# A minibinder against a Methanosarcinales DNA repair protein

The starting design is a helical, 93-residue minibinder that sits against methylated-DNA--[protein]-cysteine S-methyltransferase from Methanosarcinales.

Target sequence: MEDLELLCREMLRYLKGEQVDFSWCKVDLSHLSDFEKDVLEQTRHIPYGHTITYGELAALIGRRGASRAVGSALSKNPYPIIIPCHRVVSSKGMGGFCGSKDHESLSLKRKLLELEGVKI

Starting design: SKAKKRYNLGFHFLIHVLIIIVIEQGGPNIKGSDKILKIMIKLVEKFRKNGSITKKELGEFIDDLGEVHPSKRFRRKLEKAADKYLKEVEKVN

Nothing here is measured: the structures are predicted, and each outcome comes from comparing computed assessments of the interface.

The binder's first helix lies across a largely hydrophobic surface, formed by target helix residues such as Leu4, Leu12 and Leu108 and the target loop from Pro78 to Ile82. Its second helix follows the target from Leu4 to Lys16. Binder Lys4 and Lys77 form salt bridges with target Asp28 and Glu104, respectively.

## Trial 1: F11Q

Q: Phe11, in the binder's first helix, rests against target Leu4, Leu7, Cys25, Tyr79 and Ile82. What happens when it becomes glutamine?

A: The variant is predicted to bind better than the start, and F11Q is carried forward. Gln11 still touches target Leu4 and Tyr79 and adds a hydrogen bond to the backbone of target Lys26. A slimmer, flexible side chain may fit here more easily than a rigid ring.

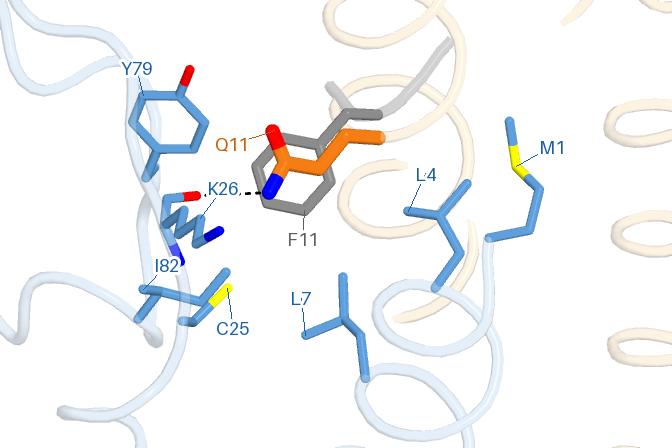
F11Q, with the old side chain in gray, the new one in orange and target residues, including Leu4, Lys26 and Tyr79, in blue. These views use one predicted model apiece and draw its polar contacts as dashes; the text goes by what most predictions agree on, which may be fewer bonds.

## Trial 2: L14S/I23N

Q: In the first helix, binder Leu14 touches target Leu4 and Cys8, while binder Ile23 touches target Glu104 and hydrogen-bonds through its backbone to target Lys111. How do serine and asparagine compare?

A: The pair comes out behind in the prediction and is dropped. Both new side chains only graze the target. Lost hydrophobic packing is the likely cause, though the two effects cannot be separated.

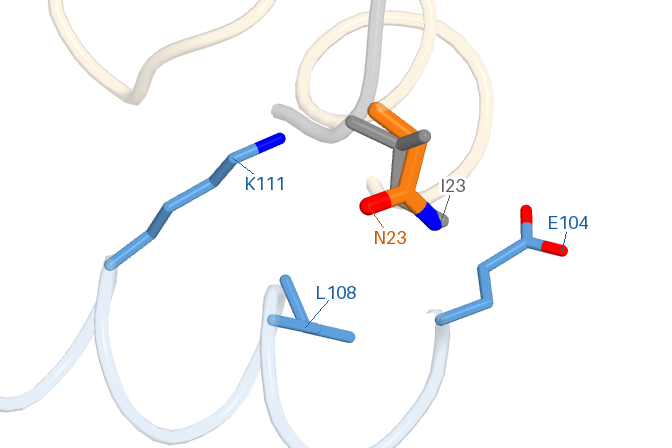
I23N beside target Glu104, Leu108 and Lys111.

## Trial 3: N8G/R48Y

Q: Binder Asn8, in the first helix, hydrogen-bonds to target Asp28, and binder Arg48, in the second, leans on target Met1. What do glycine and tyrosine do in their places?

A: By the model, this variant is far less likely to bind, and it is set aside. It has no reliable placement on the target, so its contacts cannot be read. Glycine removes a hydrogen-bonding side chain and may loosen the helix, but tyrosine could also contribute.

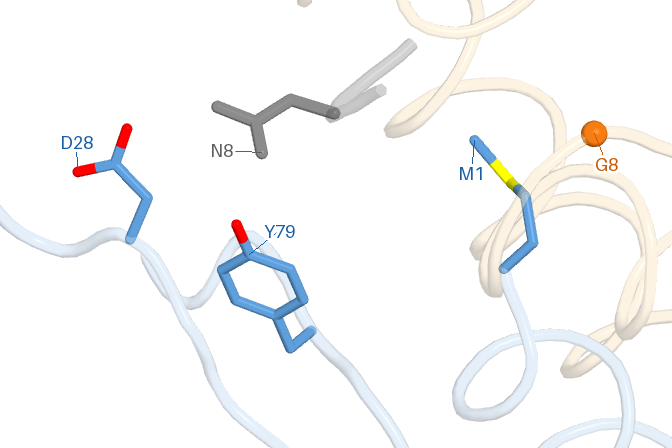
N8G, laid onto the earlier design's pose, near target Met1, Asp28 and Tyr79.

## Trial 4: L37Y/V44F

Q: On the binder's second helix, Leu37 meets target Cys8, Arg9 and Leu12, and Val44 meets target Leu4. What if both become aromatic?

A: Predicted binding is weaker, so neither is kept. The rings retain the old contacts and add others, including a hydrogen bond to target Arg9, but binder Gln11 loses its hold on target Lys26 and Tyr79. Extra bulk under one helix may shift its neighbor.

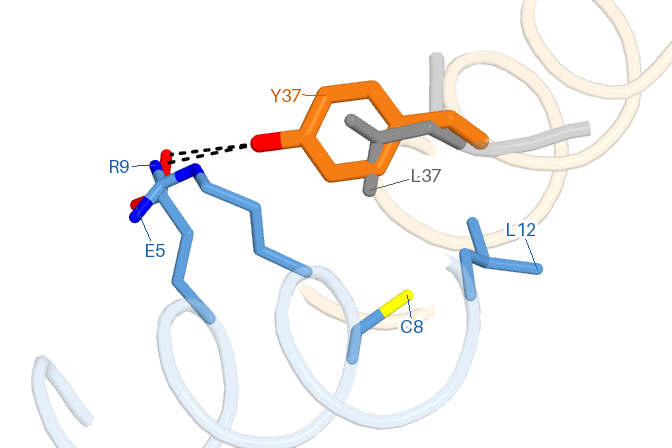
L37Y among target Glu5, Cys8, Arg9 and Leu12.

## Trial 5: H12Q

Q: Binder His12, in the first helix, touches target Pro78 and Tyr79 and hydrogen-bonds to the proline's backbone. How does glutamine fare?

A: It comes out ahead in the prediction, making F11Q/H12Q the best design so far. Gln12 lies against target Tyr79 and hydrogen-bonds to it, and binder Ile15 also gains contact with that tyrosine. Glutamine's flexible amide may match this loop better than histidine's ring.

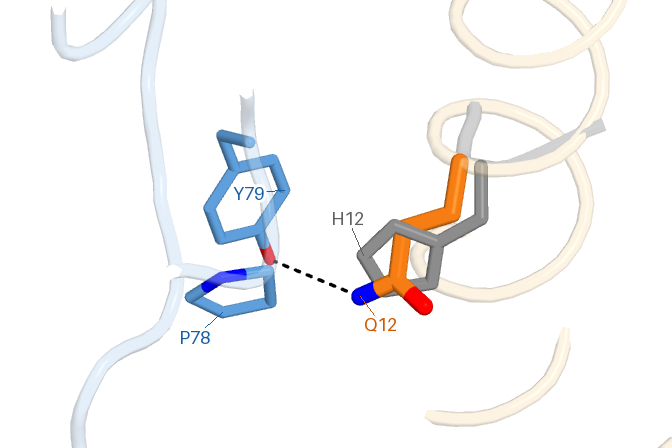
H12Q next to target Pro78 and Tyr79.

## Trial 6: N8L

Q: Binder Asn8 hydrogen-bonds to target Asp28 from the first helix. What is the effect of leucine, similar in size but nonpolar?

A: The substitution is computed to be strongly unfavorable, and Asn8 stays. Leu8 still reaches target Asp28 but cannot hydrogen-bond to it. Covering a carboxylate without offering it a polar partner is probably costly.

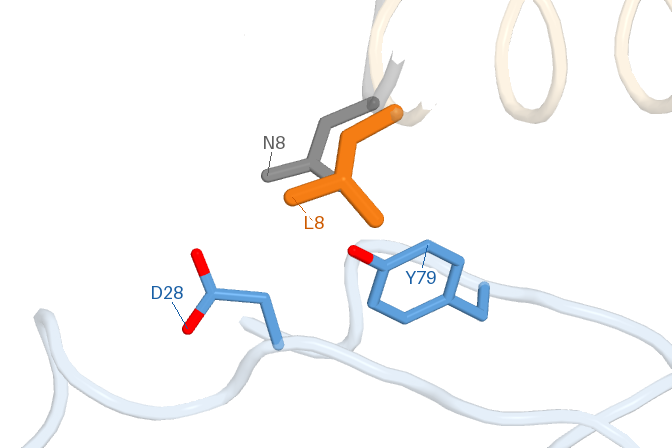
N8L with target Asp28 and Tyr79.

## Trial 7: P28G

Q: Pro28, in the loop between the binder's first two helices, touches target Lys16. What follows from making it glycine?

A: Predicted binding is about the same, and proline remains. Gly28 forms a backbone-to-backbone hydrogen bond with target Leu15, while binder Ile15 and Val22 lose some packing. The changes may offset each other.

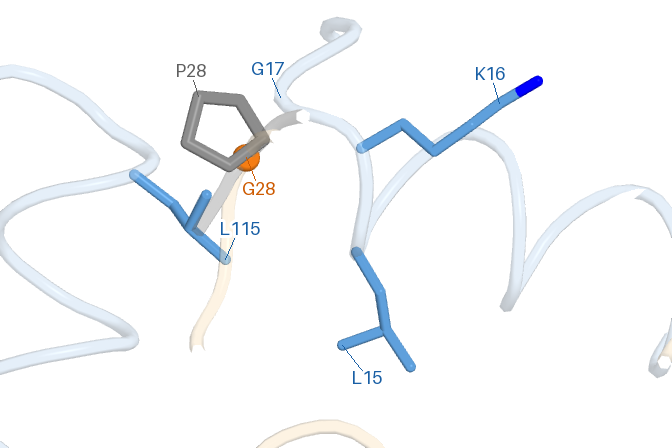
P28G near target Leu15, Lys16 and Leu115.

## Trial 8: Q11M

Q: Binder Gln11 touches target Leu4 and Tyr79 and hydrogen-bonds to the backbone of target Lys26. How does methionine compare at this first-helix site?

A: The two come out about level in the prediction, so Gln11 stays. Met11 gives up the hydrogen bond and adds contact with target Leu7. That bond appears replaceable, and the flexible, unbranched shape both residues share may matter more.

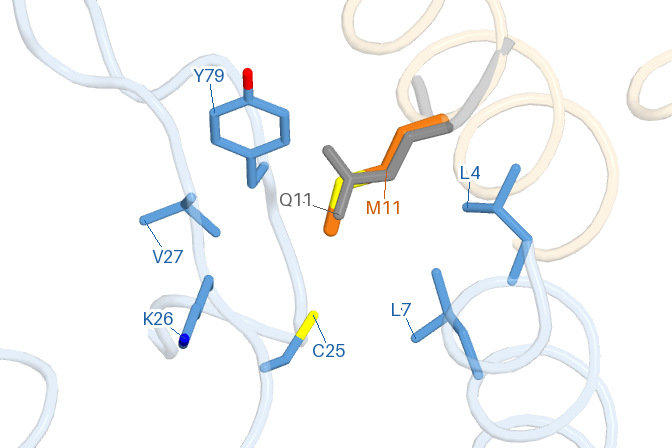
Q11M among target Leu4, Leu7, Lys26 and Tyr79.

## Trial 9: Y7K

Q: Tyr7, early in the binder's first helix, lies against target Leu4. What does lysine do here?

A: The variant is predicted to bind worse and is dropped. Lys7 makes a salt bridge with target Asp3 but leaves target Leu4. A charge pair competing with water probably does not repay the lost aromatic packing.

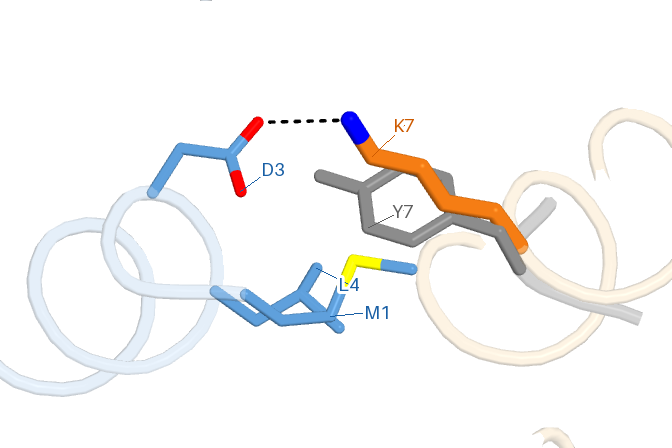
Y7K beside target Met1, Asp3 and Leu4.

## Trial 10: R48E

Q: Binder Arg48 touches target Met1 from the second helix. What happens when glutamate reverses its charge?

A: The model makes this variant less likely to bind, so Arg48 remains. Glu48 still touches target Met1, and the contacts alone do not explain the result. Repulsion from nearby target Glu2 and Glu5 is a plausible cause.

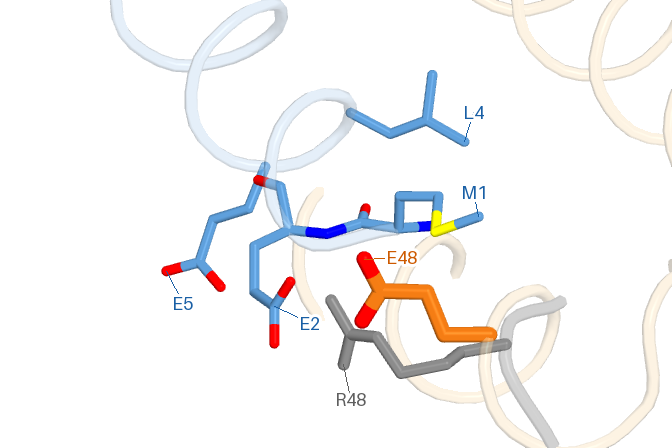
R48E with target Met1, Glu2, Leu4 and Glu5.

## Trial 11: G10F/V22F

Q: In the binder's first helix, Gly10 makes no consistent contact with the target, while Val22 touches target Leu15, Leu108 and Lys111. What if both become phenylalanine?

A: The variant is predicted to bind more tightly, and both substitutions join the best design so far. Phe10 reaches target Leu4. Phe22 keeps valine's partners and extends to target Leu112 and Leu115. Fuller hydrophobic coverage probably helps, and replacing glycine may steady the helix, but neither substitution can be credited alone.

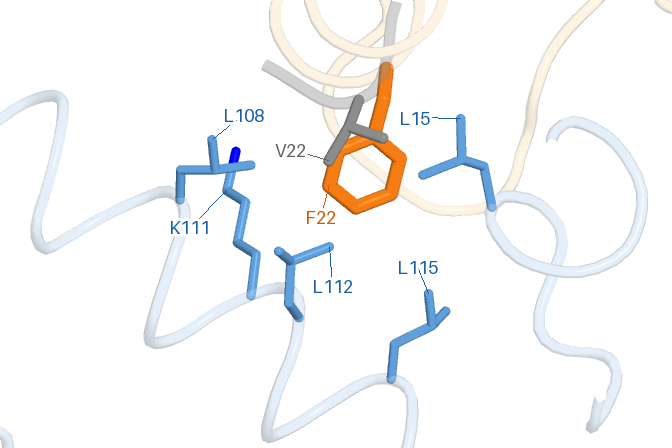
V22F among target Leu15, Leu108, Lys111, Leu112 and Leu115.

## Trial 12: L18F/K77L

Q: Binder Leu18, in the first helix, touches target Cys8, Met11 and Leu12, and binder Lys77, in the fourth, forms a salt bridge with target Glu104. How do phenylalanine and leucine fare?

A: Together they are computed to be roughly neutral and are not kept. Phe18 additionally reaches target Leu15, while Leu77 has no lasting contact with the target. Added packing may balance the lost salt bridge, or both may matter little.

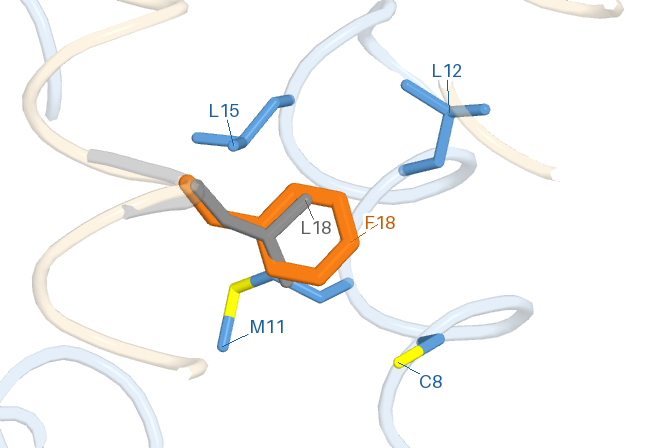
L18F against target Cys8, Met11, Leu12 and Leu15.

## Trial 13: F10N/I41L

Q: Binder Phe10 touches target Leu4 from the first helix, and binder Ile41 touches target Glu5 from the second. What comes of changing them to asparagine and leucine?

A: Predicted binding hardly changes, and the best design so far stands. Asn10 only brushes target Leu4, while Leu41 maintains the contact with target Glu5. This suggests that the ring at binder position 10 is dispensable, unless Leu41 compensates for it.

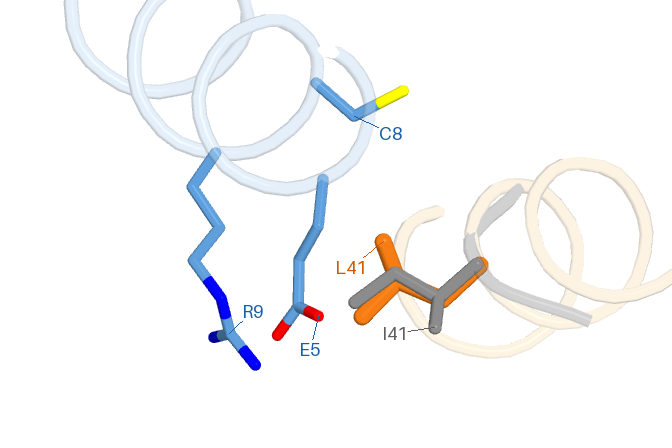
I41L beside target Glu5, Cys8 and Arg9.

## Trial 14: L18Y

Q: Binder Leu18 sits in the first helix against target Cys8, Met11 and Leu12. What does tyrosine do there?

A: The variant is about as likely to bind, by the model, so Leu18 stays. Tyr18 adds contact with target Leu15 and a hydrogen bond to the backbone of target Cys8, while other contacts come and go. The site seems to accommodate a ring without rewarding it.

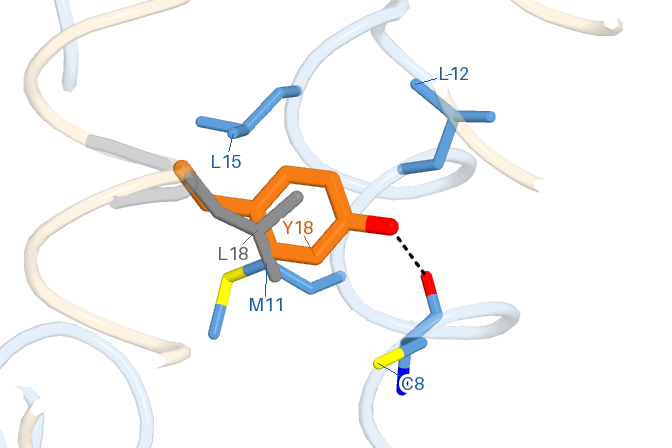
L18Y with target Cys8, Met11, Leu12 and Leu15.

## Trial 15: P28G

Q: With G10F/V22F in place, the binder's loop residue Pro28 touches target Lys16 and Leu115. How does glycine compare in this setting?

A: It comes out about even in the prediction, and proline is retained. Gly28 only skims target Leu15, Lys16 and Leu115, which suggests that proline's packing contributes little.

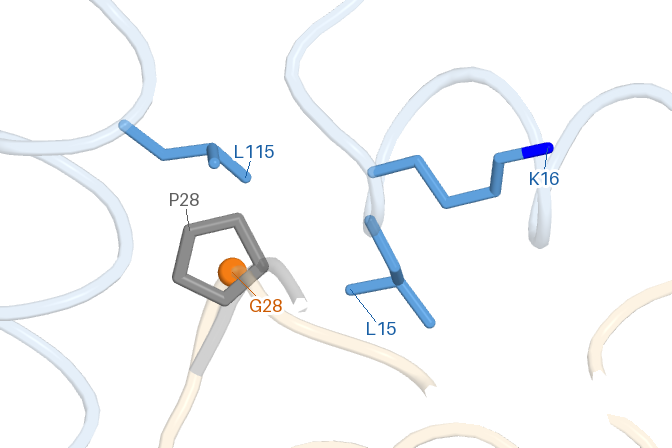
P28G beside target Leu15, Lys16 and Leu115.

## Trial 16: S33F

Q: Ser33, in the binder's second helix, touches and hydrogen-bonds to target Lys16. What happens with phenylalanine?

A: The substitution is computed to make little difference and is not kept. Phe33 loses the hydrogen bond but lies against target Leu12, Arg13 and Lys16, possibly an even exchange.

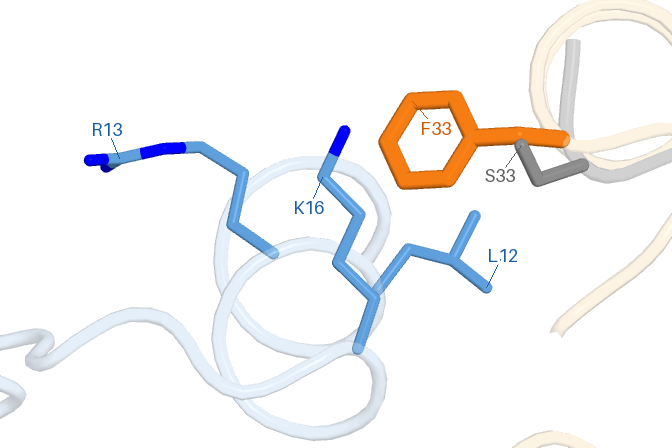
S33F near target Leu12, Arg13 and Lys16.

## The final design: G10F/F11Q/H12Q/V22F

The best design overall carries these substitutions, all in the first helix, and is predicted to bind far better than the start, with a confidently modelled interface.

Final sequence: SKAKKRYNLFQQFLIHVLIIIFIEQGGPNIKGSDKILKIMIKLVEKFRKNGSITKKELGEFIDDLGEVHPSKRFRRKLEKAADKYLKEVEKVN

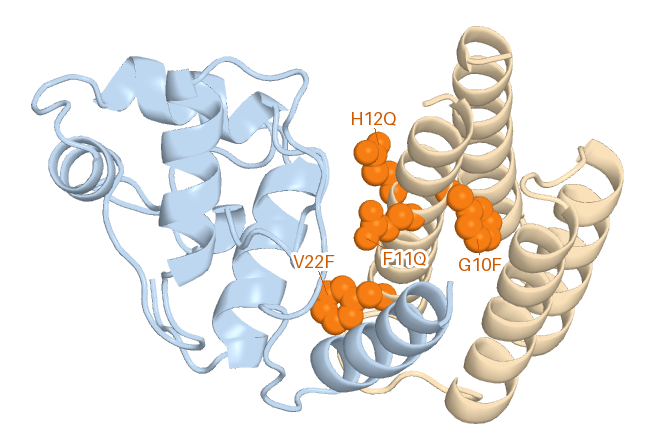
The whole final complex, with the target in pale blue, the binder in pale orange and the side chains that differ from the start as orange spheres.

## What this target wants from a binder

The predictions favor a first helix that pairs a polar patch with a hydrophobic ridge. In the patch, they favor binder Asn8 as a hydrogen-bond partner for target Asp28, and binder Gln12 against target Tyr79. Binder position 11 does better with flexible glutamine or methionine than with phenylalanine.

The ridge runs through binder positions 14, 15, 18, 19, 22 and 23. The favored design has Phe22 among the target's leucines, although its benefit is seen only together with G10F. Binder Tyr7 covers target Leu4, and the second helix contributes aliphatic Leu37 and Val44, along with Arg48 near the target's acidic N-terminus. Binder positions 18, 28 and 33 tolerate the alternatives tried, as do 10, 41 and 77 within paired substitutions.

Above all, the predictions argue against replacing binder Asn8 with a residue that cannot make its hydrogen bond. They also disfavor lysine at binder position 7, glutamate at 48, small polar residues at 14 and 23 together, and aromatic rings at 37 and 44 together. Added contacts alone do not reliably improve predicted binding, so each should be weighed against the packing or hydrogen bond it displaces.